User: The target is a QsdR family transcriptional regulator from Actinomycetes, and the binder is an 80-residue minibinder.

Target: MHASADEIVPYAAGLIQARVRLDTSEIAASFGISRTTLFRRVGNREKLMGEALWWLAQGSLAHAQTRWDQHYGTVARNEAGRLRYLWILERYGIAIMRNPGFAWLLENDHLTAMRVLTDPKGSVRPRLIAAHLTLLSRDVSEAGLTPLVDLETLAFAVVRLADAIFYSDIMAGNTEQFPKMTLLLQQLVEGVVQTPRQVREAGPA

Starting design: MPRFYFSDEVYQDLLARRAEKEAEGDPESDELEHVEDLIFRHNFSKAAAERSGFPSFNAEMADRPYDAYLRERKRRARRR

The predicted pose of the binder on its target:
């Protein structure tokens, strides 16, 4: 028995992308282990789904970052003035909206998928917030911006808003609002990180 | 065992198409983004199969997104 979470989680992520329902008995059989051994290594079906969905999300974010670097280099804003964080967020959102395995999961197992994706202590939401915070902090620092609120609060708000808007719209088949919702999120972020402000100068500690 | 990525023929077409769209110099192109998404799905699924140690093939599941891309590409060409 040499199947670890490092092999099992990517396998489950591949199954999701191929629109295959996660079946812990079939996964255990594929690795030549018992269901009890599988549970010990990766937890229950919901835990495995969360880890697999995070593997997908992480990959999608990394791809968007790579594409930014290829097109613009390691800069916080492109020549058009687009903030790197916002460009990555937009491309990540498009990748999620176009992912047929993700759409299939929301259509065919939506209650479980929504619970897994939005659990404040689960595999996805806390890590996604941390990823947003990392990307935001880098760009704020490199662009010399002075946010109106702490970036942890901003990252938390953006992820919560994105979850509420995009997952519901994917389930309802109403993806035509994606450009408008993306614009609203971008304006929220730009409004928070834009400088200068009179209030900022009045009270430095 | 399901395979989670495109055939070599489809993948090579996507690579050629990316090179063509990149040469046009518009990194914000909707078509370039669509092609990049498909390339990502291929590489992601291939990495998942290789990391798990169970490579397999399901061409039917992989080809539907590519067929959708071909239809959209054809629609874009007609608008010119």
């Amino acid at each position: 028995m040499h199947a670890s979470a490092d092999e099992i989680v990517p396998y489950a992520a591949g199954l999701i992308q191929a629109r295959v329902r996660l079946d812990t008995s079939e996964i255990a059989a594929s690795f030549g282990i018992s269901r009890t051994t599988l549970f010990r290594r990766v937890g229950n079906r919901e835990k495995l789904m969360g880890e697999a969905l995070w593997w997908l999300a992480q990959g999608s974010l990394a791809h968007a970052q790579t594409r930014w670097d290829q097109h613009y280099g390691t800069v916080a804003r492109n020549e058009a003035g687009r903030l790197r964080y916002l460009w990555i967020l937009e491309r990540y959102g498009i990748a999620i909206m176009r992912n047929p395995g993700f759409a299939w999961l929301l259509e065919n197992d939506h209650l479980t998928a929504m619970r897994v994706l939005t659990d404040p202590k689960g595999s996805v939401r806390p890590r996604l917030i941390a990823a947003h915070l990392t990307l935001l902090s880098r760009d704020v620092s490199e662009a010399g911006l002075t946010p109106l609120v702490d970036l942890e609060t901003l990252a938390f708000a953006v992820v919560r808003l994105a979850d509420a808007i995009f997952y519901s719209d994917i389930m309802a088949g109403n993806t035509e609002q994606f450009p408008k919702m993306t614009l609203l999120l971008q304006q929220l972020v730009e409004g928070v990180v834009q400088t200068p402000r009179q209030v900022r100068e009045a009270g430095p500690a | 065992m399901p395979r989670f990525y495109f055939s070599d023929e489809v993948y090579q077409d996507l690579l050629a198409r990316r090179a063509e769209k990149e040469a046009e110099g518009d990194p914000e192109s909707d078509e370039l983004e669509h092609v990049e998404d498909l390339i990502f799905r291929h590489n992601f699924s291939k990495a998942a199969a290789e990391r798990s140690g169970f490579p397999s093939f399901n061409a039917e599941m992989a080809d539907r997104p590519y067929d959708a891309y071909l239809r959209e590409r054809k629609r874009r060409a007609r608008r010119r």

How does this design sit?

Model: All structures and effects on binding here are computed, not measured. The binder's second helix lies across the target, with F40 against target G59, S60 and H63, and F44 against target Q17, W55 and L56. At one end, binder E28 and E33 form salt bridges with target R91, and binder E36 with target R67. At the other, binder F54 meets target Y11, S30 and F31.

User: Is binding preserved in the E33→R, F40→I mutant?

Model: No, predicted binding is reduced. Arginine cannot keep the salt bridge to target R91, and isoleucine lacks the ring that covers target G59 and S60. No reliable pose emerges, so either could be responsible.

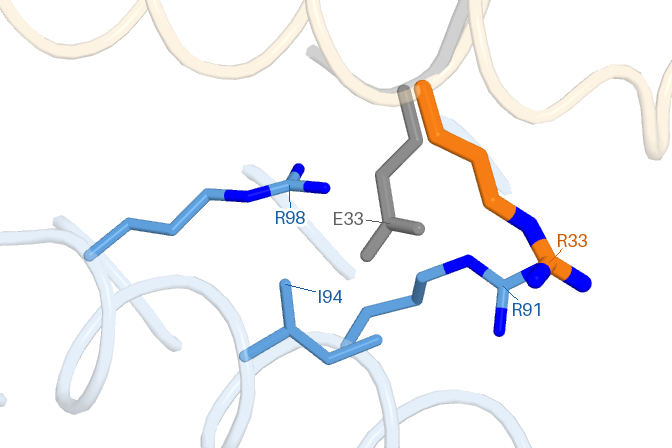
E33→R overlaid on the earlier pose near target R91, I94 and R98, with the old side chain gray, the new one orange and target residues blue. Dashes in these pictures mark polar contacts in a single prediction; some don't hold up in repeat predictions, and the text doesn't count them.

User: Would F4→Q, E28→K and E33→W disrupt binding?

Model: Yes, modelled binding is severely disrupted, and the pose is uncertain. Binder F4 normally touches target G14, while binder E28 hydrogen-bonds to target Y72 and W87. Removing both acidic partners of target R91 may contribute.

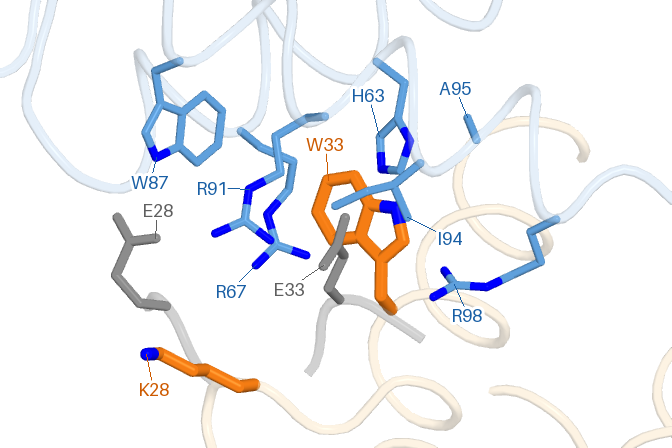
E33→W and E28→K near target W87, R91 and I94.

User: Compared with the running best, do P27→L, F40→T and R51→Y improve binding?

Model: No, predicted binding declines sharply. The original residues rest on target H71 and Y72, cover target G59 and S60, and pair with target D6, respectively. Three separate patches change, and there is no dependable structure to apportion the loss.

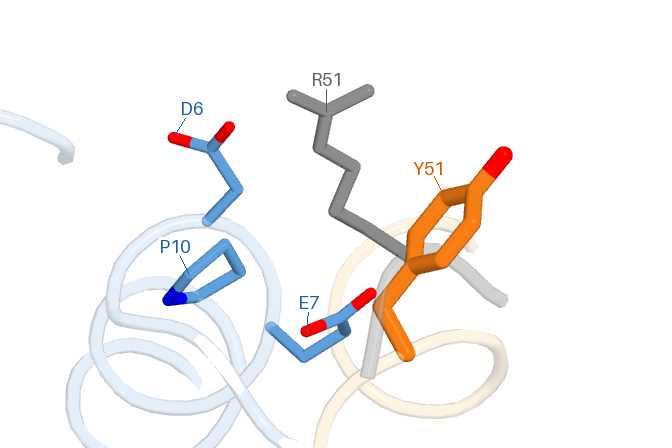
R51→Y overlaid on the earlier pose near target D6, E7 and P10.

User: Do E36→L and A48→G strengthen the binder's hold?

Model: No, the computed hold is far weaker, with no settled placement. Leucine cannot form the salt bridge to target R67. Glycine removes the methyl group resting on target P10 and W55, and may also loosen the helix.

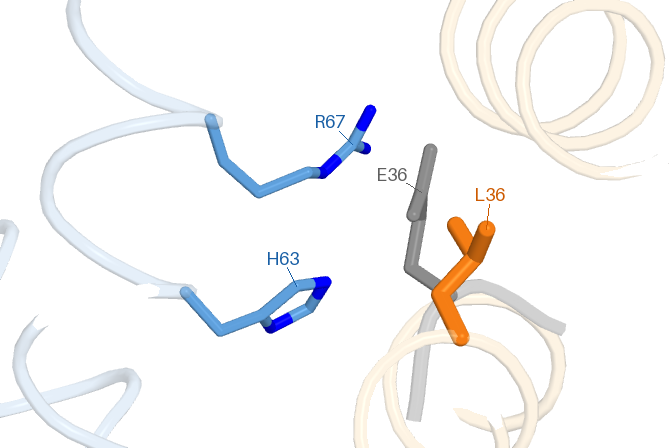
E36→L beside target H63 and R67.

User: Can F4→Q with D37→W be regarded as beneficial?

Model: No, the pair is predicted to be highly detrimental. Glutamine replaces the ring on target G14, and tryptophan adds bulk where aspartate only grazes target A95 and R98. Crowding is possible, but the pose is too uncertain to tell. The starting design remains the running best.

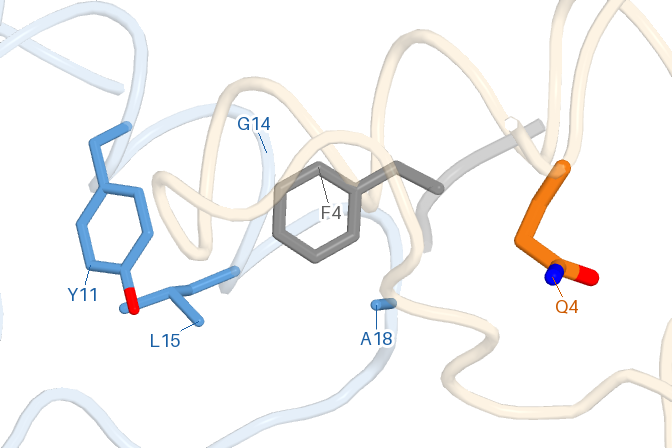
F4→Q overlaid on the earlier pose near target Y11, G14, L15 and A18.

User: Is binding preserved with E22→L, F54→L and N58→A?

Model: Preserved and greatly improved, by prediction. Binder L22 reaches target H71, whereas the glutamate has no lasting contact. Binder L54 keeps target Y11, S30 and F31, and binder A58 brushes target A18. Elsewhere, binder F40 gains target L56 and binder F57 gains target Y11 and L15, though binder F4 and H34 lose contacts. Broader nonpolar packing may explain the gain, but no mutation is isolated. All three carry forward.

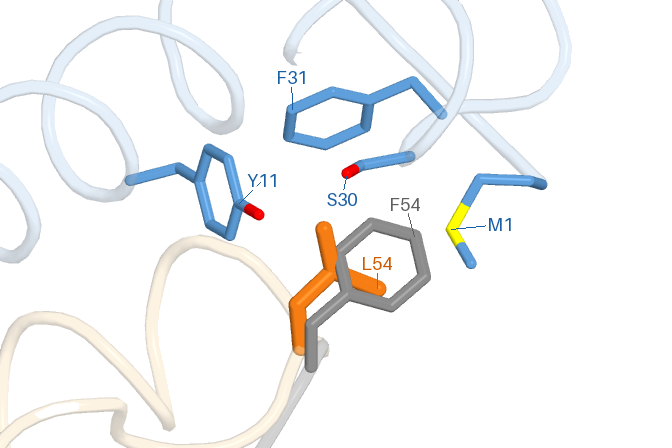
F54→L among target Y11, S30 and F31.

User: Would R41→S and F44→W disrupt binding?

Model: Yes, a large loss is predicted. Serine gives up the backbone hydrogen bond to target Q17 and the packing on target P100. Tryptophan keeps target W55 and reaches G59, but leaves target A13, Q17 and L56. The binder shifts, suggesting that this pair helps seat the helix.

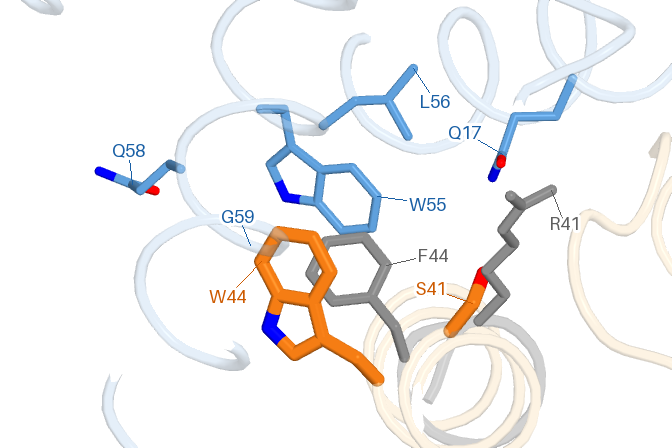
F44→W and R41→S near target Q17, W55, L56 and G59, with the old binder overlaid on the new pose.

User: Against the running best, does the A48→I, S52→V mutant bind better?

Model: No, expected binding declines steeply, and no trustworthy pose results. The small originals touch target W55 and Y11, respectively. Bulkier, beta-branched side chains may hinder that close approach, and they suit helices less well than alanine.

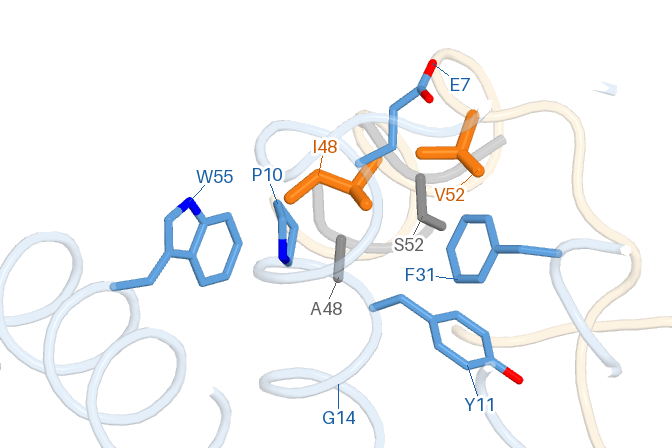
A48→I and S52→V near target P10, Y11 and W55.

User: Do E33→D and F44→R strengthen the hold?

Model: No, modelled binding gets weaker. Aspartate keeps salt bridges to target R67 and R91 and adds R98. Arginine hydrogen-bonds to the backbone of target W55 but abandons target A13, Q17 and L56, while binder F40 loses target L56 and S60. Lost central packing seems the likelier cause.

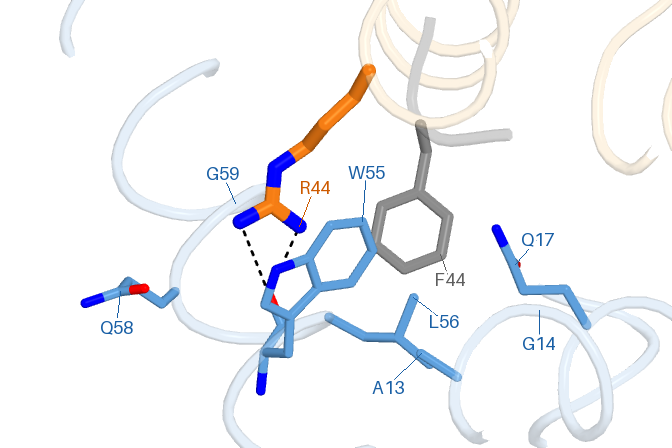
F44→R among target A13, Q17, W55, L56 and G59.

User: Are L54→D and M61→D beneficial for engaging the target?

Model: No, they are predicted to be detrimental. Binder D54 lets go of target Y11, S30 and F31, and the pose moves, while binder position 61 only skims target R19 either way. A charge probably suits that largely aromatic patch poorly.

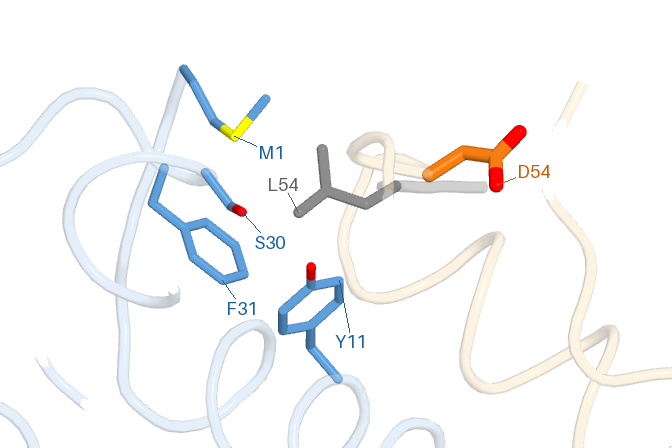
L54→D near target Y11, S30 and F31.

User: Is binding preserved with F40→W, A48→L and F57→I?

Model: No, computed binding is greatly reduced. Binder W40 keeps target G59, S60 and H63 but loses L56. Binder L48 trades target W55 for P10, and binder I57 leaves target Y11 and L15. Extra bulk along the helix may spoil its fit.

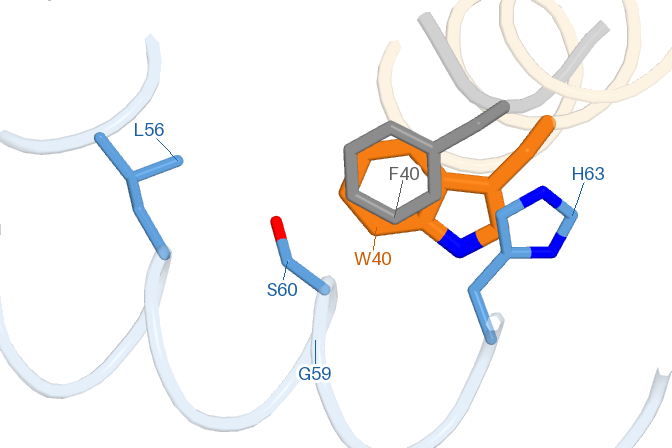
F40→W beside target L56, G59, S60 and H63.

User: Would R51→M and F57→L disrupt binding?

Model: Yes, predicted binding drops. Methionine still rests on target P10, and leucine keeps target L15 but loses Y11. Binder L22 also leaves target H71, and binder E28 comes near the like-charged target E90. These contacts do not settle which mutation matters.

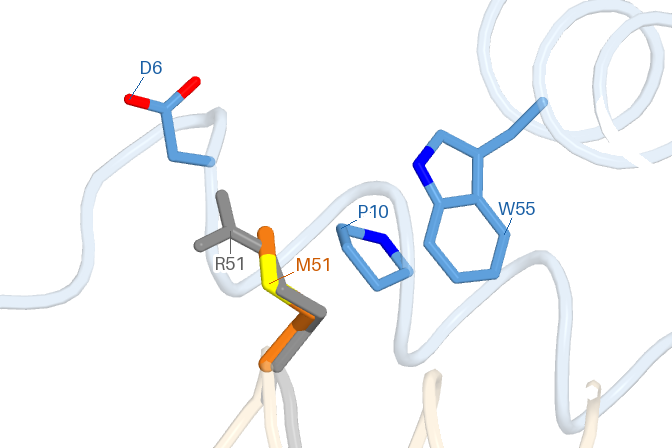
R51→M near target D6, P10 and W55.

User: Compared with the running best, do P27→E and F44→R improve binding?

Model: No, modelled binding declines. Glutamate loses the proline's contacts with target H71 and Y72, and the binder repositions. Arginine again bonds to the backbone of target W55 while leaving target A13, Q17 and L56, consistent with a preference for phenylalanine there.

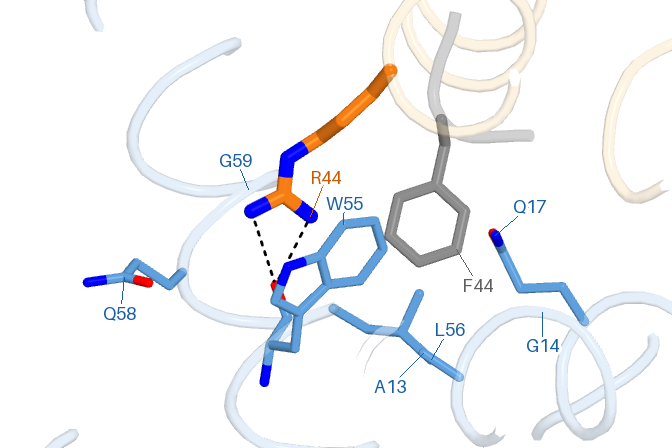
F44→R near target A13, Q17, W55 and L56.

User: Do E33→K and F57→L strengthen the hold?

Model: Yes, they strengthen predicted binding. Lysine swaps salt bridges with target R67 and R91 for one with target E90, and lies against target I94 and R91 despite the latter's like charge. Binder L57 keeps target L15. Binder P27 gains a backbone hydrogen bond to target R91, and binder R18 meets target R67, another like-charge pairing. F57→L also appears in a weaker mutant, so its own effect is unclear. Both mutations join the running best.

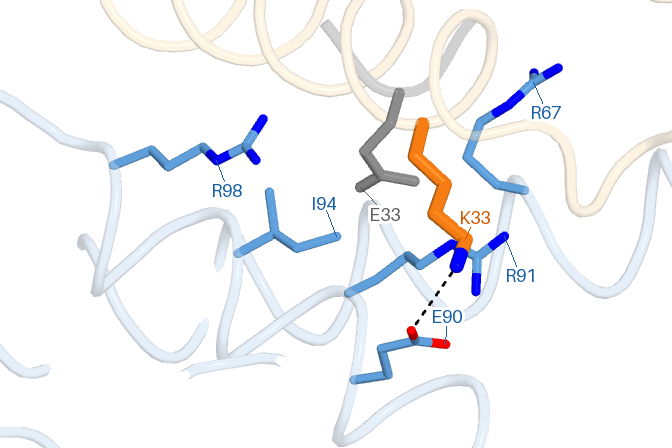
E33→K among target R67, E90, R91 and I94.

User: Can E28→L, K33→G and L54→I be regarded as beneficial?

Model: No, they are expected to be strongly detrimental. Binder L28 loses hydrogen bonds to target Y72 and W87 and the salt bridge to target R91. Glycine gives up target E90 and I94, and the pose shifts. Isoleucine retains target Y11, S30 and F31, so the damage more plausibly comes from the other two.

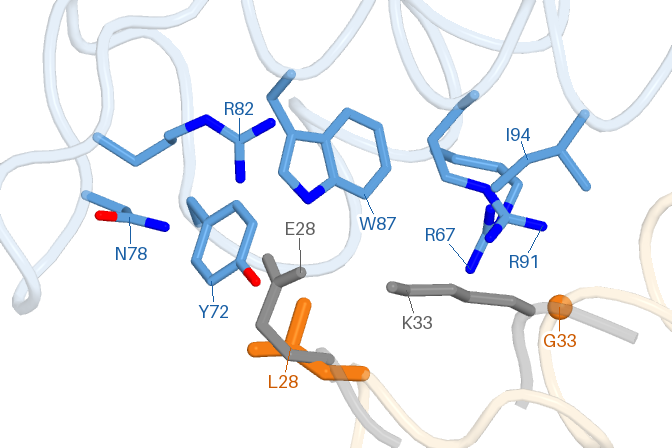
E28→L and K33→G near target R67, Y72, W87 and R91.

User: Is binding preserved in the E36→W, D37→M mutant?

Model: No, predicted binding is much reduced, and the binder cannot be placed reliably. Binder E36 pairs with target R67 and hydrogen-bonds to target H71, while binder D37 touches target I94. Two larger, uncharged side chains probably match this arginine-rich surface poorly.

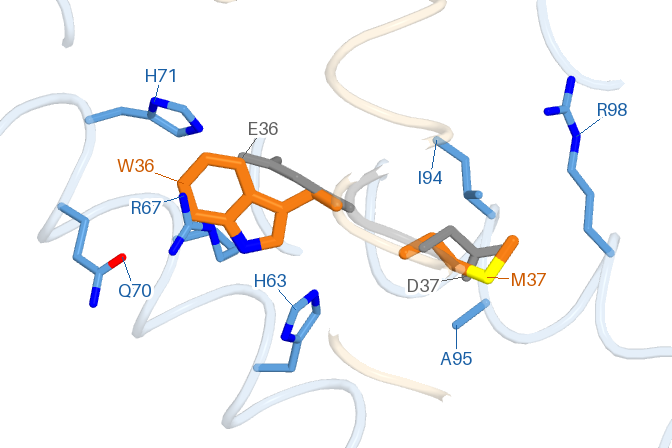
E36→W and D37→M overlaid on the earlier pose near target H63, R67, H71 and I94.

User: Would K33→E and P65→E disrupt binding?

Model: No, they enhance modelled binding, and both are kept. Binder E33 regains salt bridges to target R67 and R91. Binder D30 now pairs with target R98, and binder E36 adds a hydrogen bond to target H63, though binder L22 leaves target H71. Binder position 65 only grazes target P100 before and after, so contacts do not reveal its role, and the restored glutamate cannot take sole credit.

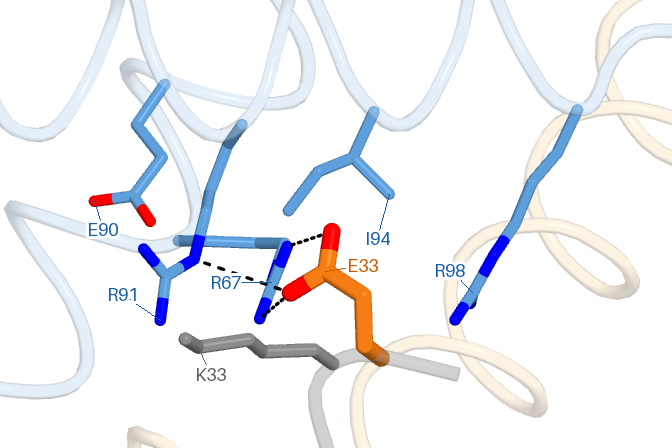
K33→E among target R67, E90, R91, I94 and R98.

User: Which design is best overall?

Model: The one carrying E22→L, F54→L, F57→L, N58→A and P65→E. It is predicted to bind far better than the start, with a confidently modelled interface.

Its sequence: MPRFYFSDEVYQDLLARRAEKLAEGDPESDELEHVEDLIFRHNFSKAAAERSGLPSLAAEMADREYDAYLRERKRRARRR

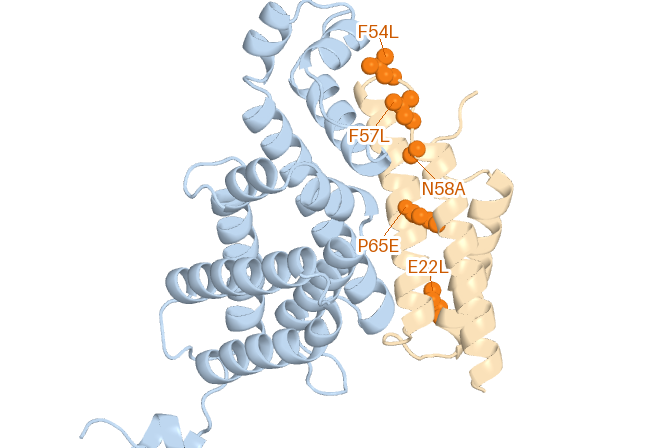
The whole final complex, with the target pale blue, the binder pale orange and side chains that differ from the start as orange spheres.

User: What does this target want from a binder?

Model: Every mutant combines mutations, so preferences at single positions are inferences. The predictions favor a helix with phenylalanines at binder positions 40 and 44, covering target A13, Q17, W55, L56, G59, S60 and H63. Alongside them, binder R41 holds target Q17 and P100, and the small binder residues A48 and S52 fit against target W55 and Y11.

At one end, they favor acidic binder E28 and E36 facing target R91 and R67, with binder P27 on target H71 and Y72. Binder position 33 accommodates glutamate or lysine, each finding an opposite charge. At the other end, they favor nonpolar binder L54 and L57 on target Y11, F31 and L15.

They disfavor replacing the central phenylalanines, even with tryptophan, enlarging or removing the side chain of binder A48, losing the acids at binder positions 28 and 36, and putting an acid at binder position 54.